# Antibody Fv mutants against an Acb2/Tad1 hairpin domain-containing protein

Target, a bacterial Acb2/Tad1 hairpin domain-containing protein: MSERKTEGSVCCESRPETEGEYRVGVSFNPGGNADVDLIKRMAANLIDAVGAAGKDHRCTAIAQTAFEEGAMWAVKSVTKPKRH

Starting Fv, numbered sequentially along each chain: VH: EVQLQESGPSLVKPSQTLSLTCSVTGDSISSGDFSWIRKFPGNKLEYMGYIKYDGDTGYHPSLKSRISITRDTSKNQYYLQLNSVTTEDTATYYCARLNRGYWGQGTSVTVSS VL: DIVLTQSPATLSVTPGDSVSLSCRASQSIFEFLHWYQQKSHESPRLLIKYARDRMSGIPSRFSGSGSGTDFTLSINSVETEDFGMYFCQQALRRLTTFGGGTKLEIK

The predicted pose of the binder on its target:
């Protein structure tokens, strides 16, 4: 009998999620789609960057919401099923 | 438990087409993206290409003229065709779901007269 | 055209030693670097995703660091089962690439 050689692990060992990672749901990718991972991690980085560098709380919140919203639409775009 | 298993010939003559099958169990090939990777003698890895959840494909530029990746969702299998092989295509071939870290056990293919 | 350069090519150590393996990218890949271990006659095993996120079930003696172009895999107190090949993979482009590998061998 061939040995079972396929091993996959659930990511990842625990570390606190950043605010950006939490807001985009960086670990939620049931399809394992590489485009989704890229989009979410880049959006999380933007959310975290503006959170760290921002000098105006209102502008920061607006920017972070816009990045989060953009990520939602981008994920929808790259996971869109083919039209019938 | 997700498993991937490569199958196909272990010996192919130069100028012929190498055809391999990856059988997937424990998950649907329509639920994610799947890849073919090969390891040459000398332990160098080469990414060959992918097939996405919706059937779209992409190929390494060095192979683009002679590679094809296809699937049969009813059999939960995806396939590699590599045309016009030479001895330089001798390698161990893996199917994989890279984003999840799932790899098949690999199948050794020798291209020789 | 993202080239990953791993160094050293071979690293000879005694069990119990702590080691660092280097992977350098030809252009910034941010955190989009993964590390694999491959033992003789086995398939590659994903150790670290996104430069530093250790996969579940991977021993804590493995850790990753870096971003941009310079990345390190560290193994604290090497065990006998750790000997084998280690590869890095850039995951910034969907057509991914692998480094040339570092062989970790017993001294």

All structures and effects are computed rather than measured, with each effect derived by comparing predicted interfaces.

## Heavy R97L + heavy G101Q

In CDR-H3, heavy R97 hydrogen-bonds to the backbone of target G31, and heavy G101 grazes target E7. The mutant is predicted to engage the target about as strongly as the starting design, which remains the incumbent. Heavy L97 holds no lasting contact, and heavy Q101 only brushes target E7 and G8. New contacts with target G32 and A34 may offset the lost hydrogen bonds.

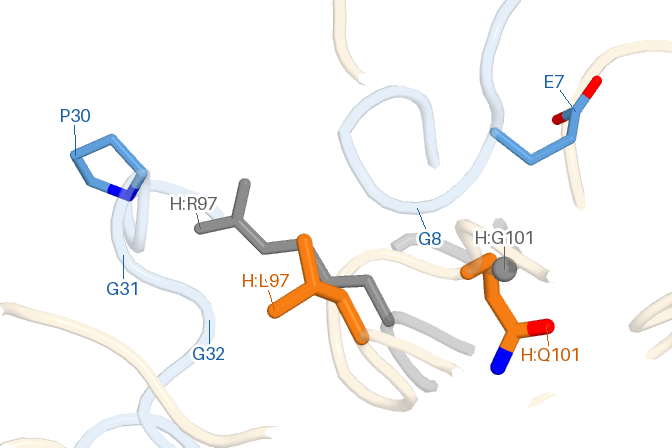
Heavy R97L and G101Q near target E7, G8 and P30–G32, with old side chains gray, new ones orange and target residues blue. Only one of the repeated predictions is pictured each time, with dashes for its possible hydrogen bonds; a bond that most other predictions lack is treated as absent in the text.

## Heavy Y102K + light Y50R + light M55E

Heavy Y102, in CDR-H3, rests against target T6 and G8. In CDR-L2, light Y50 hydrogen-bonds to target D37 and lies against D37 and R41, while light M55 meets target S9. The mutant is modelled as a severely compromised binder and is discarded. It cannot be placed confidently on the target. Three neutral contact residues become charged, and light R50 might repel target R41, but their effects cannot be separated.

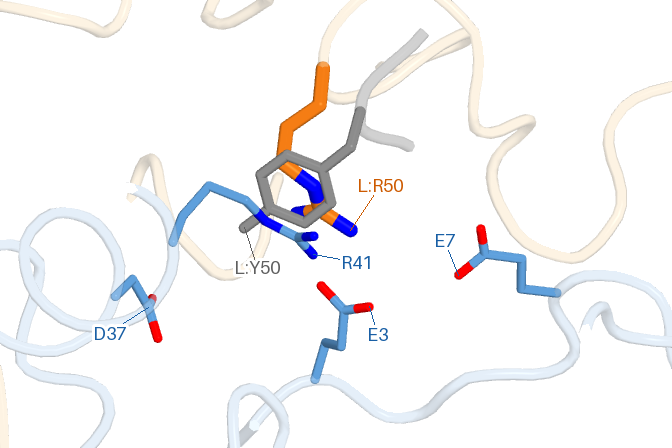
Light Y50R with target E3, E7, D37 and R41.

## Heavy D54N + heavy N99Y + light R54K

Heavy D54, in CDR-H2, touches target K82. Heavy N99, in CDR-H3, hydrogen-bonds to target D37 and the G32 backbone, and light R54, in CDR-L2, pairs backbones with target E13. The predicted outcome is a gain of affinity, and the mutant becomes the incumbent.

Heavy Y99 hydrogen-bonds to target N29 and D37 and covers G32, A34 and D37. Light K54 keeps the backbone bond, while heavy N54 only skims target K82. Tyrosine's broad ring and polar tip plausibly suit this patch of small and polar residues, although no mutant isolates its contribution.

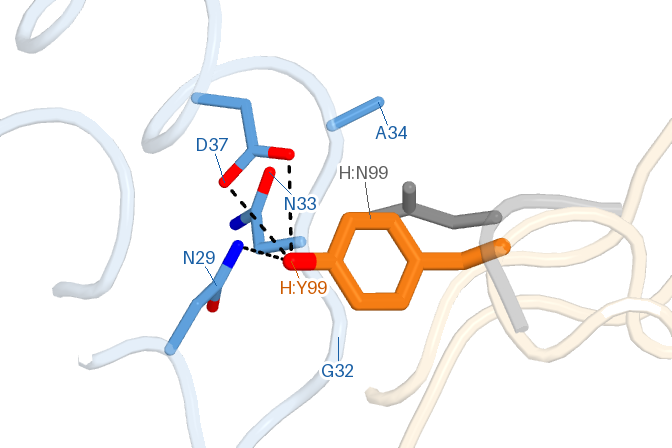
Heavy N99Y with target N29, G32, N33, A34 and D37.

## Light S56L

Light S56, in CDR-L2, touches target V10 and shares a backbone hydrogen bond with it. By the model's reckoning, the mutant is a stronger binder than the incumbent and replaces it. Leucine preserves the bond and spreads across target V10, C12 and E13, while light K54 settles against target E13. The larger nonpolar side chain probably buries loop surface that serine leaves exposed.

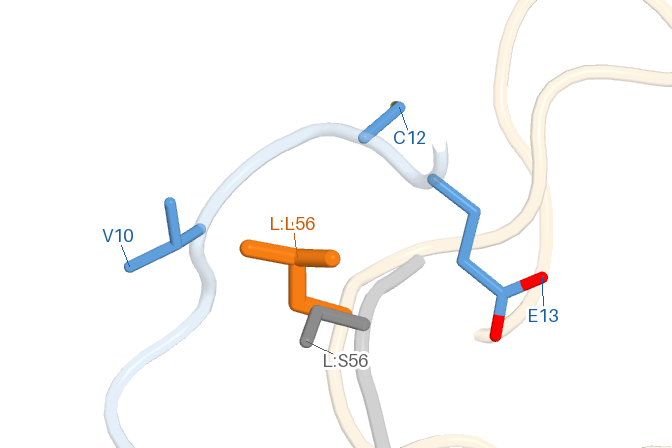
Light S56L with target V10, C12 and E13.

## Light L95I

Light L95, in CDR-L3, has no persistent contact with the target. The mutant is expected to bind about as strongly as the incumbent and is not retained. Isoleucine also stays clear of the target, consistent with a conservative exchange away from the interface.

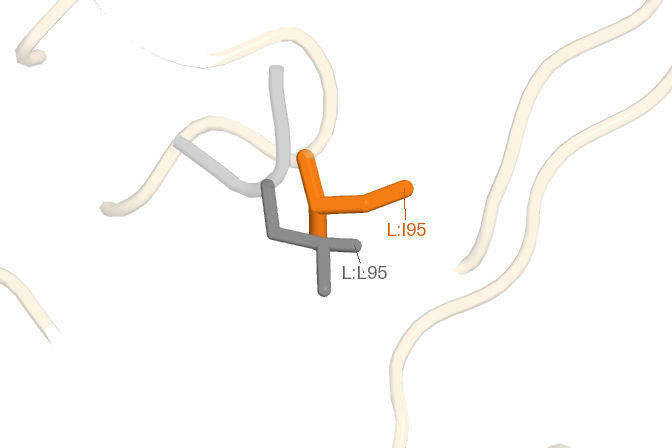
Light L95I, with no target residue close enough to be drawn.

## Heavy Y99Q + light R94L

Heavy Y99 hydrogen-bonds to target N29 and D37 and spans G32–A34. Light R94, in CDR-L3, forms a salt bridge with target D35. The mutant is modelled as a much poorer binder and is dropped. Heavy Q99 still reaches target D37 but loses N29 and N33, and light L94 merely grazes target A34 and D35. Either the lost ring or the lost charge could be responsible.

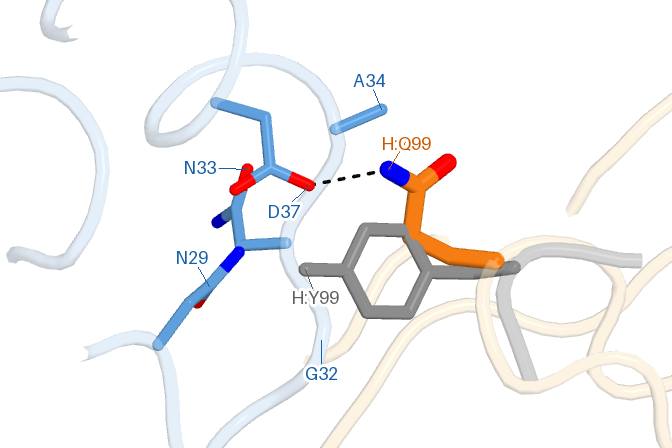
Heavy Y99Q with target N29, G32, N33, A34 and D37.

## Heavy Y102N + light F32H

Heavy Y102 lies against target T6, and light F32, in CDR-L1, sits on target L38, R41 and M42. A large loss of affinity is predicted, so the incumbent stands. No reliable binding geometry emerges. Histidine is smaller and more polar than phenylalanine and may fit this largely nonpolar helical patch poorly, though heavy Y102N could also contribute.

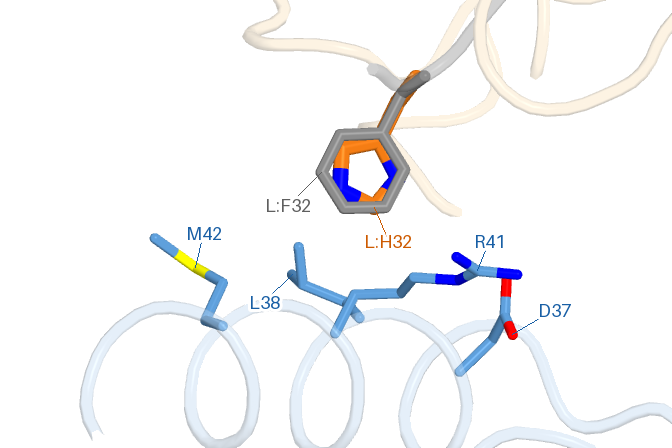
Light F32H with target D37, L38, R41 and M42.

## Light R94Q

Light R94 pairs its positive charge with target D35. The model makes this mutant a far weaker binder than the incumbent, and it is rejected. Glutamine only brushes target A34 and D35, and heavy Y99 loses hold of target N29 and A34. As neither glutamine nor leucine replaces the salt bridge, the charge appears to matter, perhaps also by steadying CDR-H3 on the neighbouring residues.

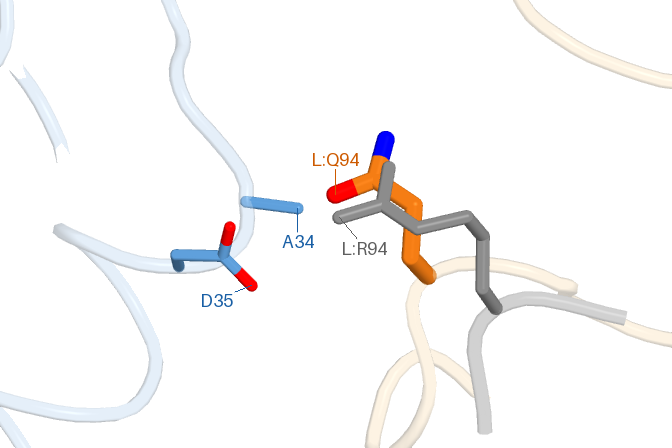
Light R94Q with target A34 and D35.

## Light E31D + light L56S

Light E31, in CDR-L1, hydrogen-bonds to target N45, and light L56 covers target V10, C12 and E13. The mutant is predicted to engage the target much less strongly and is not kept. The shorter light D31 loses the bond to target N45, while light S56 touches only target V10, without the backbone bond. Reversing the earlier leucine gain probably explains part of the decline, and aspartate's shorter reach may add to it.

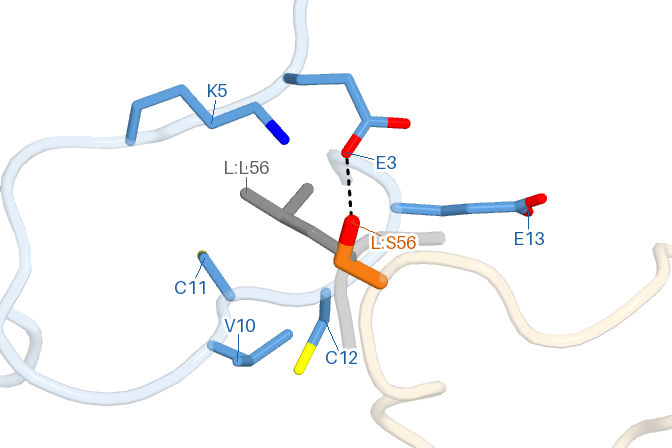
Light L56S with target E3, K5 and V10–E13.

## Heavy Y102R + light D53T

Heavy Y102 contacts target T6. Light D53, in CDR-L2, touches target C12 and forms salt bridges with R15 and R41. In the model the mutant is badly compromised, leaving the incumbent in place. The Fv repositions, heavy R102 finds no stable partner, and light T53 retains only target C12. Losing an acid between two target arginines is a likely cause, though it is not tested alone.

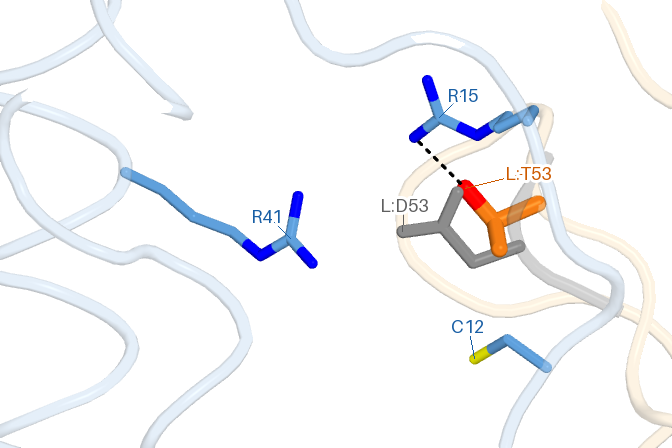
Light D53T with target C12, R15 and R41.

## Heavy Y99F + light F30P + light F32H

Heavy Y99 hydrogen-bonds to target N29 and D37. In CDR-L1, light F30 leans on target M42, and light F32 on target L38, R41 and M42. The predicted outcome is a steep loss of affinity, and the mutant is set aside. Its placement is too uncertain to assign contacts. Removing the tyrosine hydroxyl, replacing both light-chain phenylalanines and constraining the loop with proline could each do harm.

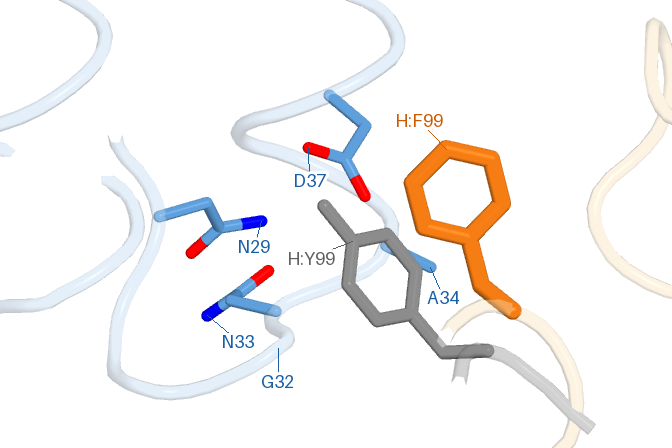
Heavy Y99F with target N29, G32, N33, A34 and D37.

## Heavy Y102T + light L92W

Heavy Y102 touches target T6, while light L92, in CDR-L3, scarcely reaches target L38. By the model's estimate, the mutant is about as good a binder as the incumbent, which is retained. Heavy T102 only skims target E7 and G8, but light W92 lies against target L38 and M42. Added nonpolar contact may balance the lost tyrosine, or both mutations may matter little.

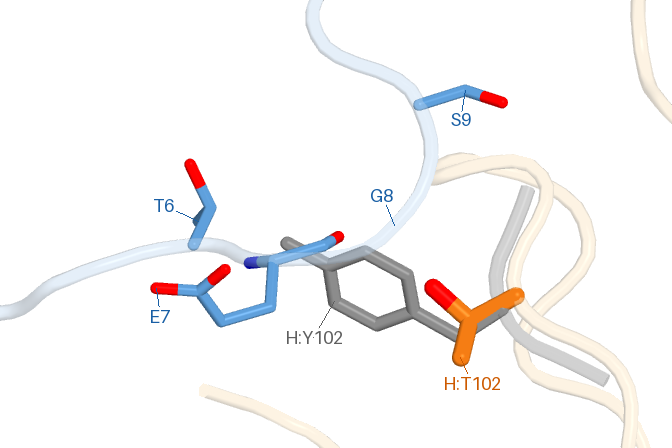
Heavy Y102T with target T6–S9.

## Heavy Y53R + heavy Y102V + light R93N

Heavy Y53, in CDR-H2, grazes target V78 in the incumbent, and heavy Y102 meets target T6. Light R93, in CDR-L3, has no regular partner. The mutant is predicted to bind less strongly and is not carried forward. Heavy R53 and V102 only brush target G31 and E7, respectively, and light N93 stays unengaged. The Fv moves, and light L56 loses its backbone bond to target V10, but the contacts do not identify which mutation is responsible.

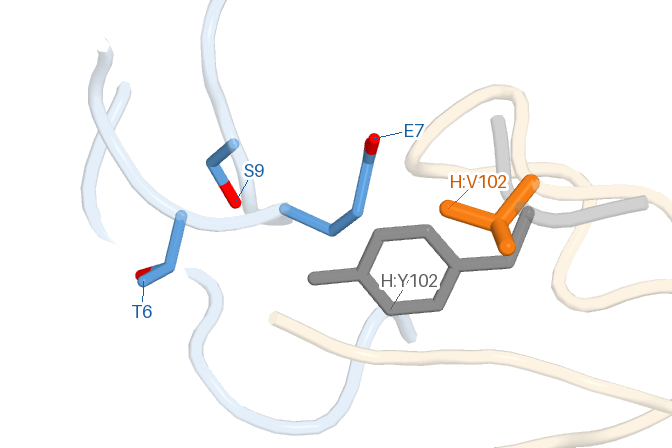
Heavy Y102V with target T6, E7 and S9.

## Light D53P + light M55L

Light D53 bridges target R15 and R41, and light M55 lies along target S9, V10 and C11. The mutant is modelled as a greatly weakened binder and is discarded. The Fv sits differently, with light P53 against target E13 and light L55 touching only target V10. As with threonine at light 53, the salt bridges vanish, again suggesting a need for the acid. Proline may also distort CDR-L2.

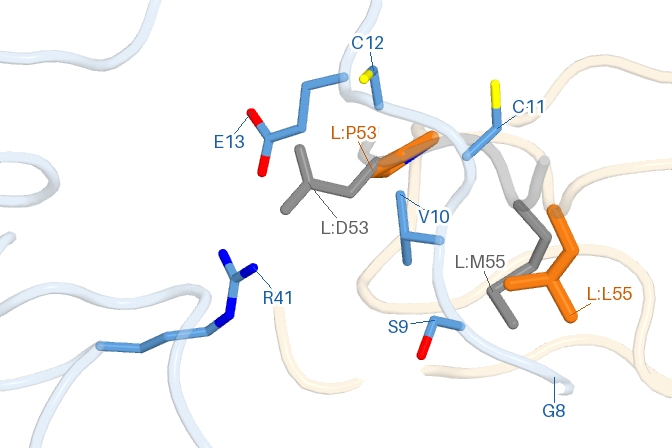
Light D53P and M55L with target G8–E13 and R41.

## Heavy Y102P

Heavy Y102 rests on target T6. For this single mutation a large loss of affinity is predicted, and the incumbent stays. Proline makes no sustained contact, the binding orientation changes, and heavy Y99 parts from target N29 and G32. Since threonine is tolerated here alongside light L92W, the cost may come more from proline's constraint on the CDR-H3 backbone than from the missing ring.

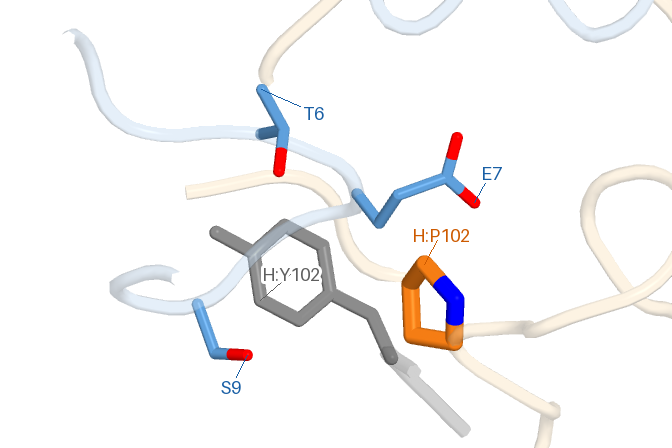
Heavy Y102P with target T6, E7 and S9.

## Heavy Y99Q + light L56S

Heavy Y99 extends from target N29 to D37, and light L56 covers target V10, C12 and E13. The model rates the mutant a far weaker binder, so it is not adopted. Heavy Q99 keeps target G32, A34 and D37 but loses N29 and N33, while light S56 only grazes target E13. Shrinking side chains at two separate patches probably removes too much contact, though the share of each is unknown.

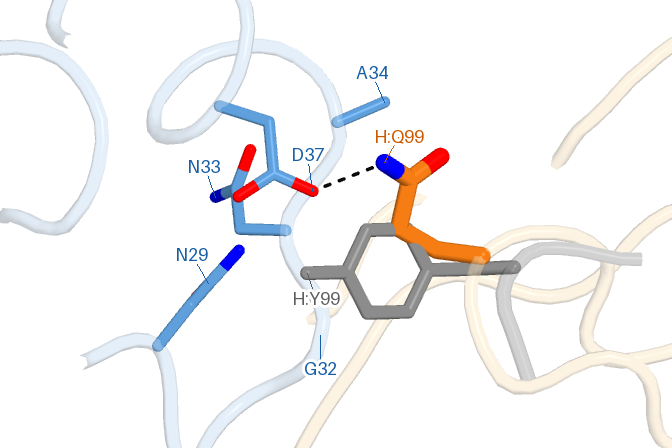
Heavy Y99Q with target N29, G32, N33, A34 and D37.

## Heavy G32D + heavy Y53R

Heavy G32, in CDR-H1, has no consistent target contact, and heavy Y53 just reaches target V78. The mutant is predicted to engage the target more strongly and becomes the incumbent.

Heavy R53 hydrogen-bonds to the backbone of target G31 and G32, which heavy D32 touches lightly. Heavy R100 also gains a bond to the target G31 backbone. Arginine is a good donor for the exposed carbonyls of a glycine-rich loop, yet it makes no such bonds in the earlier heavy Y53R mutant. Its value therefore seems to depend on context, possibly on heavy D32 positioning it or on heavy Y102 remaining intact.

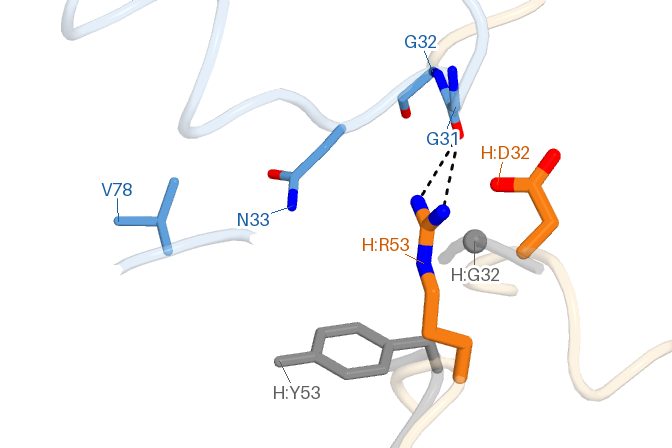
Heavy G32D and Y53R with target G31, G32, N33 and V78.

## The final design and what the target favors

The best design carries heavy G32D + Y53R + D54N + N99Y and light R54K + S56L. Its interface is confidently modelled, and it is predicted to bind far better than the starting Fv.

Final sequence: VH: EVQLQESGPSLVKPSQTLSLTCSVTGDSISSDDFSWIRKFPGNKLEYMGYIKRNGDTGYHPSLKSRISITRDTSKNQYYLQLNSVTTEDTATYYCARLYRGYWGQGTSVTVSS VL: DIVLTQSPATLSVTPGDSVSLSCRASQSIFEFLHWYQQKSHESPRLLIKYARDKMLGIPSRFSGSGSGTDFTLSINSVETEDFGMYFCQQALRRLTTFGGGTKLEIK

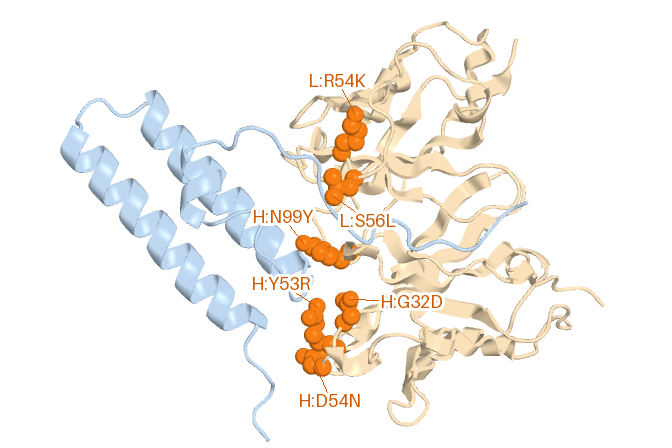
The final complex, with the target pale blue, the binder pale orange and side chains that differ from the start shown as orange spheres.

The clearest preferences in the predictions, each supported by a single mutation, are for a sizeable nonpolar side chain at light 56, over target V10, C12 and E13, and for a positive charge at light 94, facing target D35.

Combined mutants and modelled contacts suggest the rest. The target's N29–D37 stretch favors a hydrogen-bonding aromatic at heavy 99, with arginines at heavy 53 and 100 bonding to the loop backbone, in the company of heavy D32. The helical face from target D37 to N45 favors aromatics at light 30, 32 and 50 and a glutamate at light 31. Target R15 and R41 favor an acid at light 53, next to light K54 and M55, which follow the target's N-terminal loop.

The predictions disfavor proline at heavy 102 and neutral replacements at light 94. Less certainly, they argue against removing the light 53 acid, placing histidine at light 32 or shrinking heavy Y99. Tyrosine is the safest choice at heavy 102, while a conservative change at light 95 is predicted to make little difference.